# Mutating a nanobody against a thioredoxin domain-containing protein

The starting design is a 125-residue nanobody (VHH) that meets its target with all three CDR loops and part of its framework. The target is a thioredoxin domain-containing protein from Candidatus Kryptonia, and the sequence shown may be one domain of it. All structures and all changes in binding described here are computed, and none has been checked by experiment.

Target sequence: MKIQFLYFSDCPNHKKARENLLEAIEKARIKDYHIEEIEIKTEEEALKYKFPGSPTIRVNGVDVDPSYMDSGNYGMTCRIYKINGQFYGAPTVEMIKEALEDASFYEGIKEVGGCC

Starting nanobody: QVQLVETGGGLVQAGGSLRLSCAASGRISRIEVMAWFRQAPGTEREFVALITYNGGTDYADSVKGRFVISRDNDKNMAYLQMNSLKSEDTAIYYCGAVSLDGDYDEDDNKVKFYWGQGTQVTVSS

Computed backbone of the complex, before any changes:
């Protein structure tokens, strides 16, 4: 399982997001994973990584926010997450955990031949 | 630190249009998110629309396709173009903002918006 953690250091929220990611990994019981941390330092890097704002977490290339749609708006900016009518500066433990569990389920299907 | 002033409210007939403006000022380097919320009498403040510094937008389902949010980053302005207005759009409209150094709840990272004083929008049938 490949996890990308992208952030822009001027936004304070990457610290909480990192804590939430580690807690979500523990709660989802993910044992075989790799975290690539990528600090976005330039607008060119934001474009290269298709970075919509800080923090961004991807699991096997898929954004942890199931409502996320790539609109091409990349940049060195803070990202806001809308979850159950509330606004957060980082993905919640539950949002990340659900993304990890979904990724783990698909990997498990591949290993056992895809049945139930 | 951030002061927000809404303008452009007023009385409008159903089916009409109105454009709200929000000016942000203060001792802040950059406004990351500008948003519109509204509150009708006897209700909680509800989300209407937001726009990020890079131009990403989100809308409440009740206004999607009728309202358009935009911003001018150089002037620290946000605008809400409200079309096809309905009586249920009657409310006090508040501008909200999150700065680059924005306040977030320490426990759950919930955003603490800066708020304007609001502007009344009244849609007559």
């Amino acid at each position: 399982m490949k996890i990308q953690f992208l952030y822009f250091s001027d936004c304070p929220n990457h610290k909480k997001a990192r804590e939430n990611l580690l807690e979500a990994i523990e709660k989802a019981r993910i044992k075989d994973y790799h975290i690539e941390e990528i600090e976005i330092k330039t607008e060119e890097e934001a474009l290269k990584y298709k970075f919509p704002g800080s923090p961004t977490i991807r699991v096997n290339g898929v954004d942890v926010d199931p409502s996320y749609m790539d609109s091409g708006n990349y940049g060195m900016t803070c990202r806001i997450y809308k979850i159950n009518g509330q606004f957060y500066g980082a993905p919640t433990v539950e949002m990340i955990k659900e993304a990890l569990e979904d990724a783990s389920f698909y990997e498990g299907i591949k290993e056992v031949g895809g049945c139930c | 630190q951030v002061q927000l002033v809404e303008t452009g409210g007023g009385l409008v007939q159903a089916g009409g249009s109105l454009r709200l403006s929000c000016a942000a000022s203060g001792r802040i380097s950059r406004i990351e998110v500008m948003a519109w919320f509204r509150q009708a009498p006897g209700t909680e403040r509800e989300f209407v629309a937001l726009i990020t510094y890079n131009g990403g937008t989100d809308y409440a389902d009740s206004v999607k396709g009728r309202f358009v949010i935009s911003r001018d980053n150089d002037k620290n302005m946000a605008y809400l173009q409200m079309n096809s207005l309905k009586s249920e759009d009657t409310a006090i409209y508040y501008c909200g903002a999150v700065s680059l150094d924005g306040d977030y709840d320490e426990d759950d990272n919930k955003v603490k918006f800066y708020w304007g004083q609001g502007t009344q929008v009244t849609v007559s049938s």

Numbering is sequential along each chain and follows no antibody scheme. Mutations are always in the binder.

CDR1 hydrogen-bonds to the target loop spanning M76 to C78. CDR2 lies by target N73 and T77, and its D58 forms a salt bridge with target K82. CDR3 reaches target D10, N13 and K16 and runs along the strand from Q86 to Y88. Binder F37, F47, L50, V111 and F113 gather around target F87. This design is the current lead when the trials begin.

## Trial 1: G55A, Y59Q, D108L

In CDR2, G55 grazes target N73 and Y59 grazes target K82, while D108 in CDR3 rests on target Y88. With all three mutated, predicted binding is much weaker. No reliable pose emerges, so the cause cannot be traced to any one mutation.

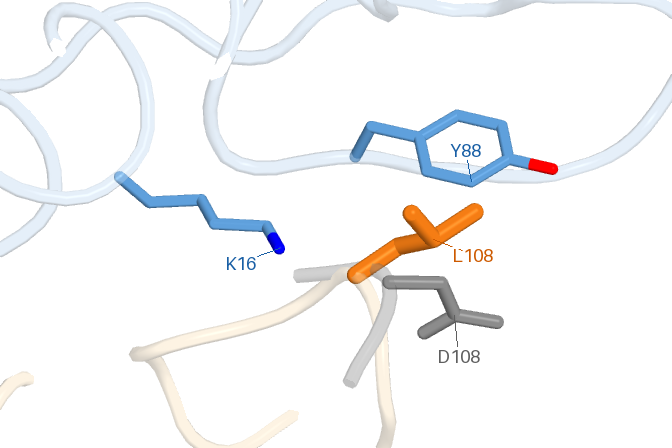
D108L near target K16 and Y88, with the old side chain gray, the new one orange and target residues blue. Here and below, any dashes link polar atoms that lie close in one sampled model; the text follows the consensus of the predictions, so the two can differ.

## Trial 2: L100I, N109M

Both positions are in CDR3. L100 contacts target D10, while N109 hydrogen-bonds to target N13, lies against K16 and pairs its backbone with G89. The predicted effect is positive, and this variant becomes the current lead.

I100 adds target F8. M109 gives up the side-chain hydrogen bond but keeps the backbone pairing and packs against target N13, K16 and A90, while binder F113 leaves target F87. Broader nonpolar contact may outweigh these losses, though the two mutations cannot be credited separately.

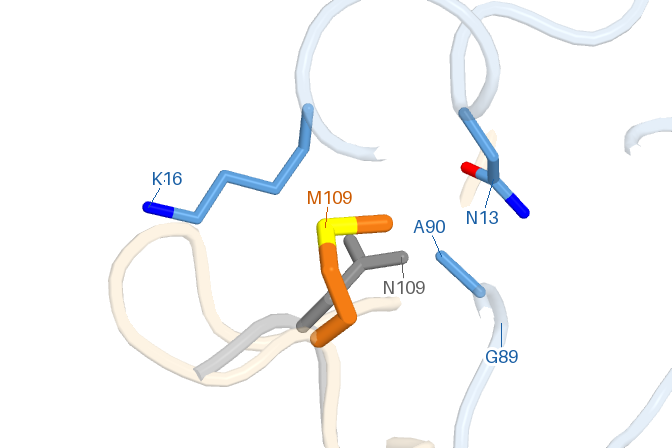
N109M with target N13, K16, G89 and A90.

## Trial 3: N54L, E106G

N54 in CDR2 sits against target T77, and E106 in CDR3 only brushes target K16. The predicted effect is strongly negative, with no dependable pose. Leucine may fit poorly against the target loop, or glycine may loosen CDR3.

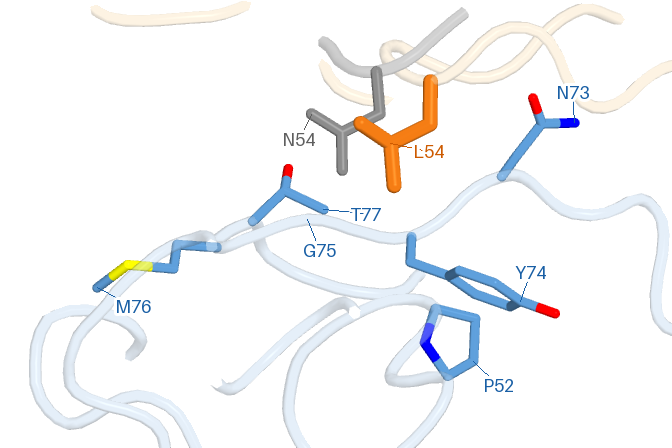
N54L beside target P52 and the N73 to T77 loop.

## Trial 4: N54V

N54, the neighbor of target T77, now changes alone. Predicted binding is stronger, and V54 is carried forward.

Valine contacts target N73, Y74 and G75 as well as T77. Binder F47 also gains contact with target K82, and F113 with target F87. A compact, branched, nonpolar side chain probably fits this loop better than an amide. The longer leucine may not fit, but it was only tested alongside another mutation.

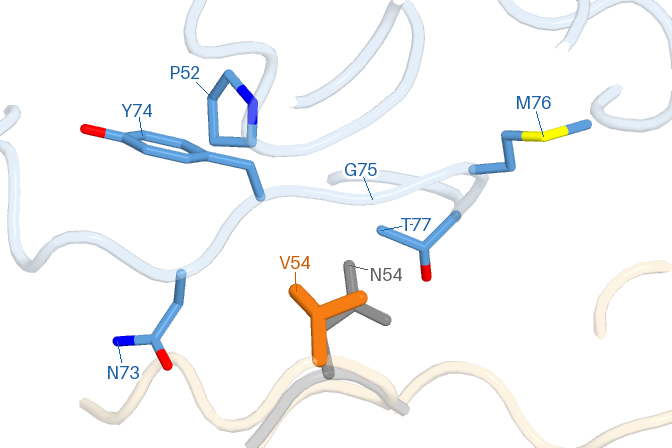
N54V beside target P52 and the N73 to T77 loop.

## Trial 5: E32D, I100L, M109G

E32 in CDR1 hydrogen-bonds to target T77 and the C78 backbone. I100 now touches target F8, D10 and C78, and M109 covers target N13, K16 and A90. The variant shows weaker predicted binding than the current lead.

D32 preserves the hydrogen bonds, but L100 reaches only target D10, and G109 keeps only its backbone pairing with target G89. Binder L50 shifts from target F87 to I80, and K110 loses a hydrogen bond to target Q86. Reduced CDR3 packing is a plausible cause.

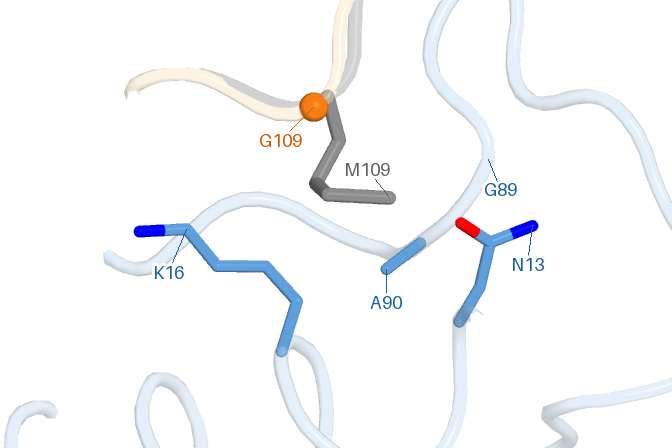
M109G with target N13, K16, G89 and A90.

## Trial 6: V54N, M109I, K110V

V54 lies along the target's N73 to T77 loop, M109 against target N13, K16 and A90, and K110 against target Q86 and Y88. Predicted binding becomes far weaker, and the binder cannot be placed with confidence.

Earlier designs hold a pose with N54, which casts suspicion on the CDR3 changes. Valine cannot reproduce lysine's side-chain hydrogen bonding, and adjacent beta-branched residues may crowd this stretch.

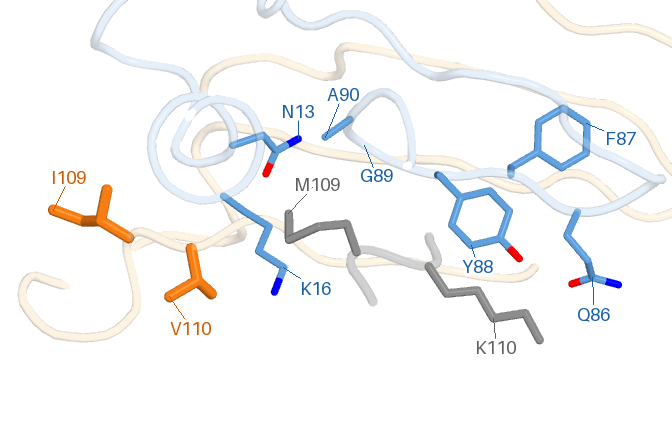
M109I and K110V laid onto the earlier design's pose, near target N13, K16 and Q86 to A90.

## Trial 7: Y53F, Y104I, F113E

Y53 in CDR2 grazes target T77. In CDR3, Y104 packs against target N13 and G89, and F113 against target F87. The mutations have a large negative predicted effect.

F53 remains marginal, I104 hardly reaches target N13, and E113 puts a charge against the ring of target F87. Among other shifts, binder E32 loses its bond to the target C78 backbone, and F47 leaves target F87. Removing aromatic surface from CDR3 probably contributes.

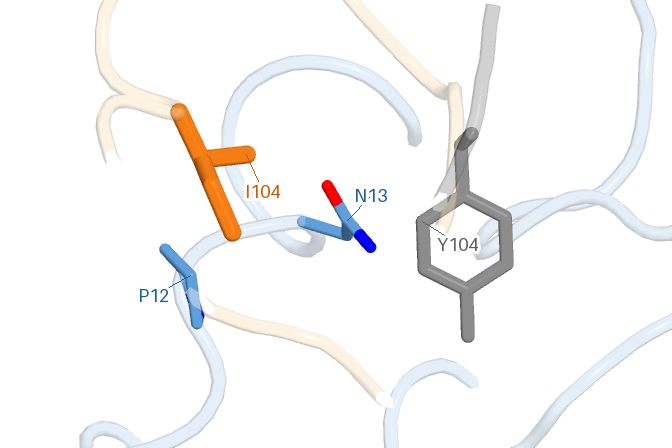
Y104I near target P12 and N13, with the old binder laid onto the new pose.

## Trial 8: G55P, G102F, F113H

G55 and the CDR3 residue G102 make glancing contact with target N73 and P12, respectively, while F113 rests on target F87. Predicted binding is much weaker, and no credible pose is found. The glycines may allow turns that proline and phenylalanine cannot make, although the more polar histidine could also matter.

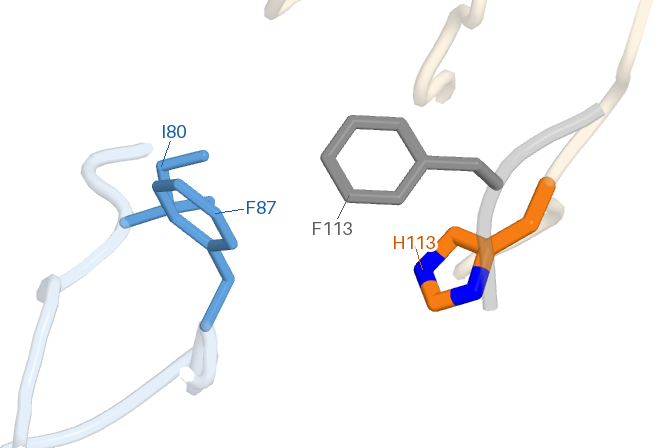
F113H laid onto the earlier design's pose, near target I80 and F87.

## Trial 9: G56A, V98N, D107P

G56 in CDR2 skims target N73. In CDR3, V98 has no persistent target contact, and D107 hydrogen-bonds through its backbone to target K16. Together they have a positive predicted effect, and all three enter the current lead.

A56 packs against target N73, P107 keeps the backbone bond, and N98 still makes no lasting contact. Binder D58 adds packing against target K82, while F113 leaves target F87. The added methyl group or a loop stiffened by proline could explain the gain, but neither is tested alone.

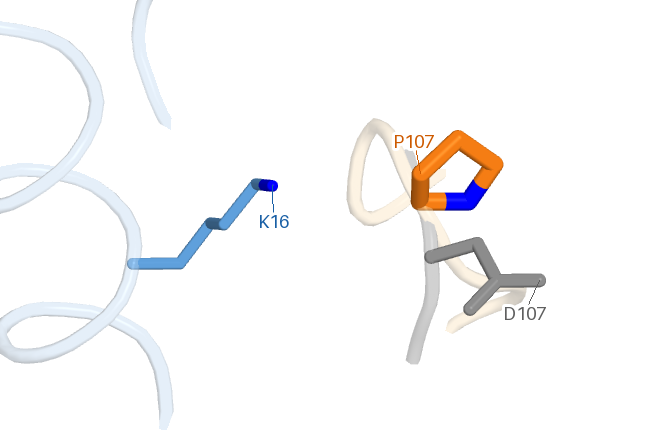
D107P with target K16.

## Trial 10: V33S, L50E

V33 in CDR1 contacts target I80, and L50 in CDR2 contacts target F87. The predicted effect is strongly negative, and the model yields no trustworthy pose. A hydroxyl and a carboxylate are probably poor partners for this hydrophobic patch, where burial would cost them their contact with water.

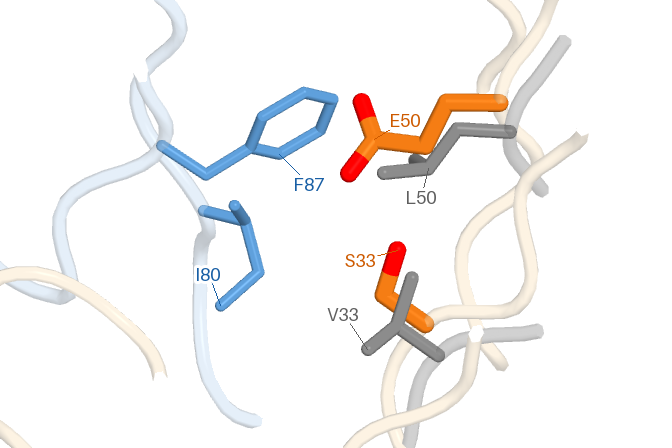
L50E and V33S with target I80 and F87.

## Trial 11: R30L, K110N, V111I

R30 in CDR1 hydrogen-bonds to the target M76 backbone, and K110 to target Q86. V111 pairs its backbone with target F87 and packs against F87 and Y88. Predicted binding is far weaker, with no well-defined pose. Leucine cannot donate arginine's hydrogen bond, asparagine has less reach than lysine, and isoleucine adds bulk, so any of them could be responsible.

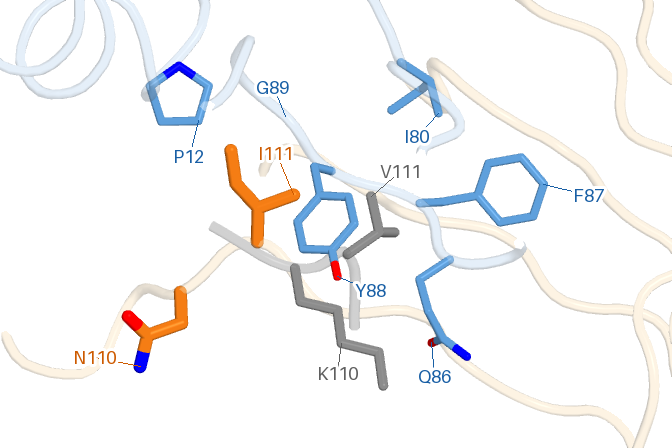
V111I and K110N laid onto the earlier design's pose, near target P12, I80 and Q86 to G89.

## Trial 12: D58K

D58 packs against target K82 and forms a salt bridge with it. Reversing its charge has a large negative predicted effect.

The binder adopts a different pose, in which K58 only brushes target P52, T77 and C78. Since this is the sole mutation, replacing an attractive charge pair with a repulsive one is the likely explanation.

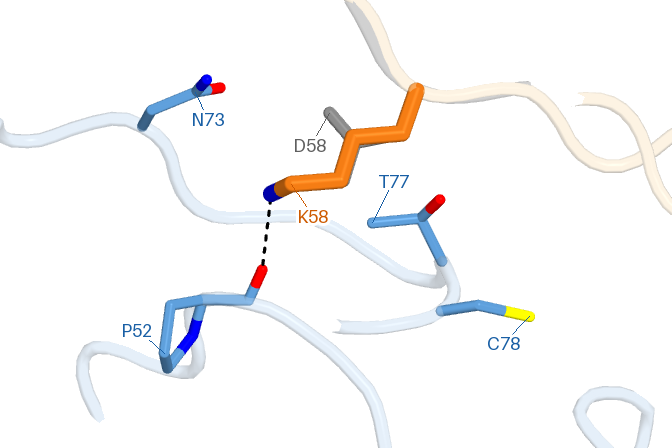
D58K near target P52, N73, T77 and C78, with the old binder laid onto the new pose.

## Trial 13: G55T, Y59P, I100Y

G55 and Y59 lightly touch target N73 and K82, respectively, and I100 sits against target F8, D10 and C78. The result is much weaker predicted binding.

T55 hydrogen-bonds to target N73, Y100 to target D10, and Y104 to target N13. However, Y100 misses target C78, P59 has no stable contact, A56 leaves target N73, and D58 loses its salt bridge. Threonine or proline may distort CDR2 at a cost that the new hydrogen bonds do not repay.

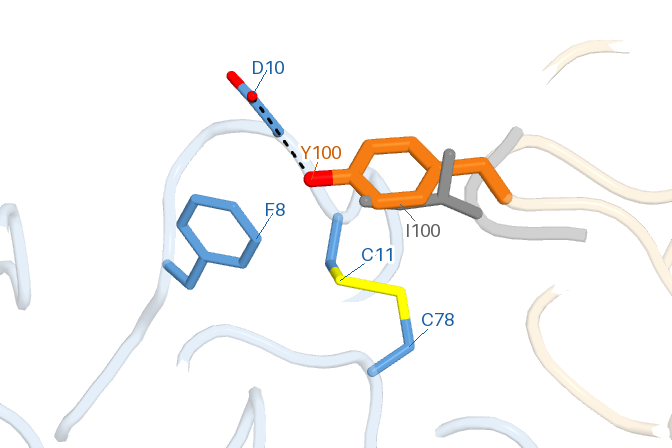
I100Y with target F8, D10, C11 and C78.

## Trial 14: R30K, A56G, Y104I

R30 bonds to the target M76 backbone, A56 contacts target N73, and Y104 now spans target P12, N13 and G89. The predicted effect is strongly negative.

K30 retains the hydrogen bond, but G56 only grazes target N73 and I104 falls short of target G89. Binder P107 loses its bond to target K16, and D58 its packing against target K82. Y104I also occurs in trial 7, which suggests, without proving, that the tyrosine matters.

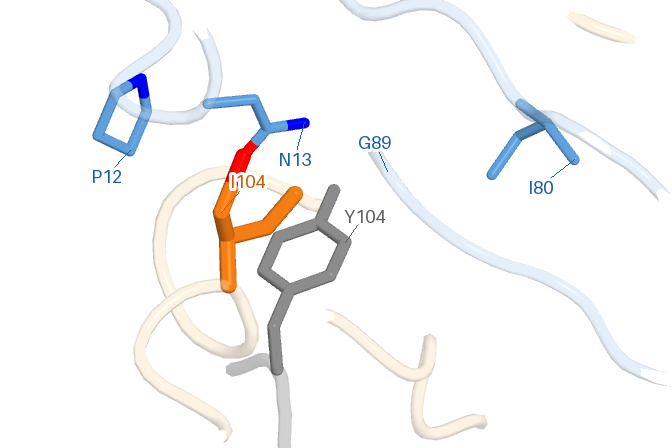
Y104I with target P12, N13, I80 and G89.

## Trial 15: V111P

V111 packs against target F87 and Y88 and shares backbone hydrogen bonding with F87. With proline here, predicted binding is far weaker and no reliable pose remains. Proline lacks a backbone NH and restricts the chain, so it probably disrupts pairing with the target strand. At position 107, by contrast, the backbone bond survives proline, presumably because it uses the carbonyl.

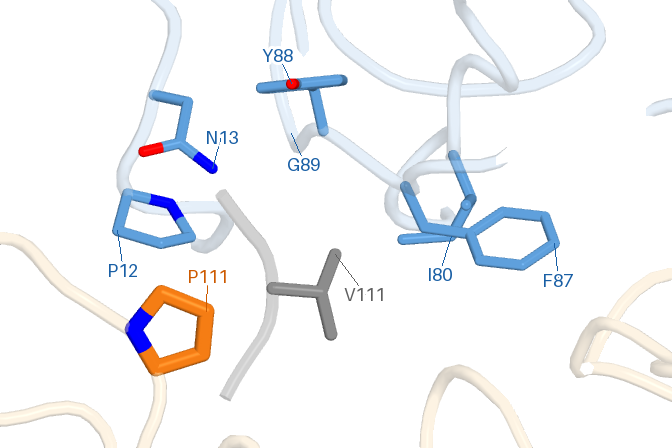
V111P laid onto the earlier design's pose, near target P12, N13, I80 and F87 to G89.

## Trial 16: Y59D

Y59 makes only slight contact with target K82. Aspartate leaves predicted binding essentially unchanged, and the current lead is kept. D59 is just as peripheral, apparently too distant to form a useful charge pair.

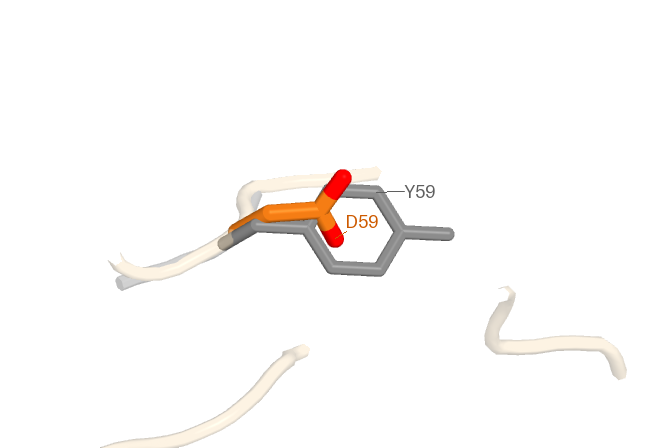
Y59D, with no target residue close enough to be drawn.

## Trial 17: Y59R

The same tyrosine, at the edge of target K82, now becomes arginine. The predicted effect is about neutral, so Y59 stays. R59 also just grazes target K82, and binder D58 loses its packing there but keeps the salt bridge. Tolerance of either charge suggests that this side chain contributes little.

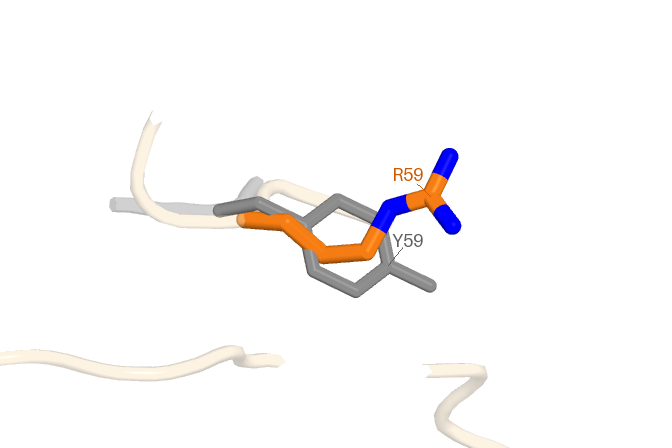
Y59R, with no target residue close enough to be drawn.

## Final design

The best design is the lead from trial 9, carrying N54V, G56A, V98N, L100I, D107P and N109M. Its predicted binding is much stronger than that of the starting design, and its interface is modelled with confidence.

Final nanobody: QVQLVETGGGLVQAGGSLRLSCAASGRISRIEVMAWFRQAPGTEREFVALITYVGATDYADSVKGRFVISRDNDKNMAYLQMNSLKSEDTAIYYCGANSIDGDYDEPDMKVKFYWGQGTQVTVSS

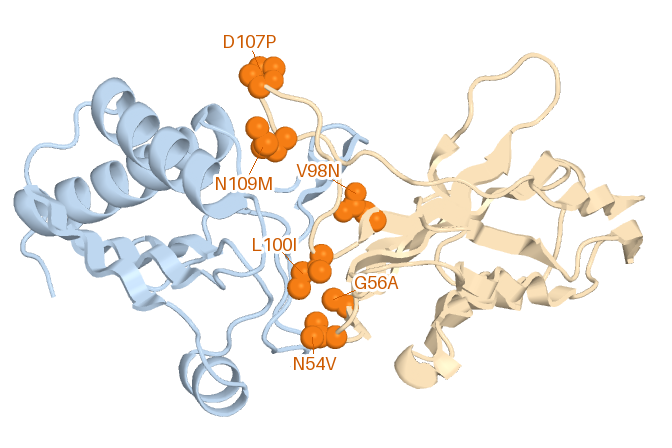
The final complex, with the target pale blue, the binder pale orange and the side chains that differ from the start as orange spheres.

## What the target asks of a binder

The predictions favor an acidic residue at binder position 58 facing target K82, a compact valine at 54 against the target's N73 to T77 loop, and a backbone at 111 that can pair with target F87. Single mutations support each of these.

Evidence from combined mutations is less direct. It favors nonpolar V33 and L50 over target I80 and F87, isoleucine at 100 by target F8 and C78, tyrosine at 104 across target P12, N13 and G89, and methionine at 109 against target N13 and K16. The best design also keeps hydrogen bonds from R30 and E32 to the target's M76 to C78 loop and from K110 to target Q86. Position 59 accepts either charge.

The predictions argue against lysine at 58, proline at 111 and, less certainly, polar groups on the hydrophobic patch. Every variant that replaces binder G55 also fares poorly, though always with other mutations present. Overall, they favor close nonpolar packing that leaves the salt bridge and backbone pairing intact.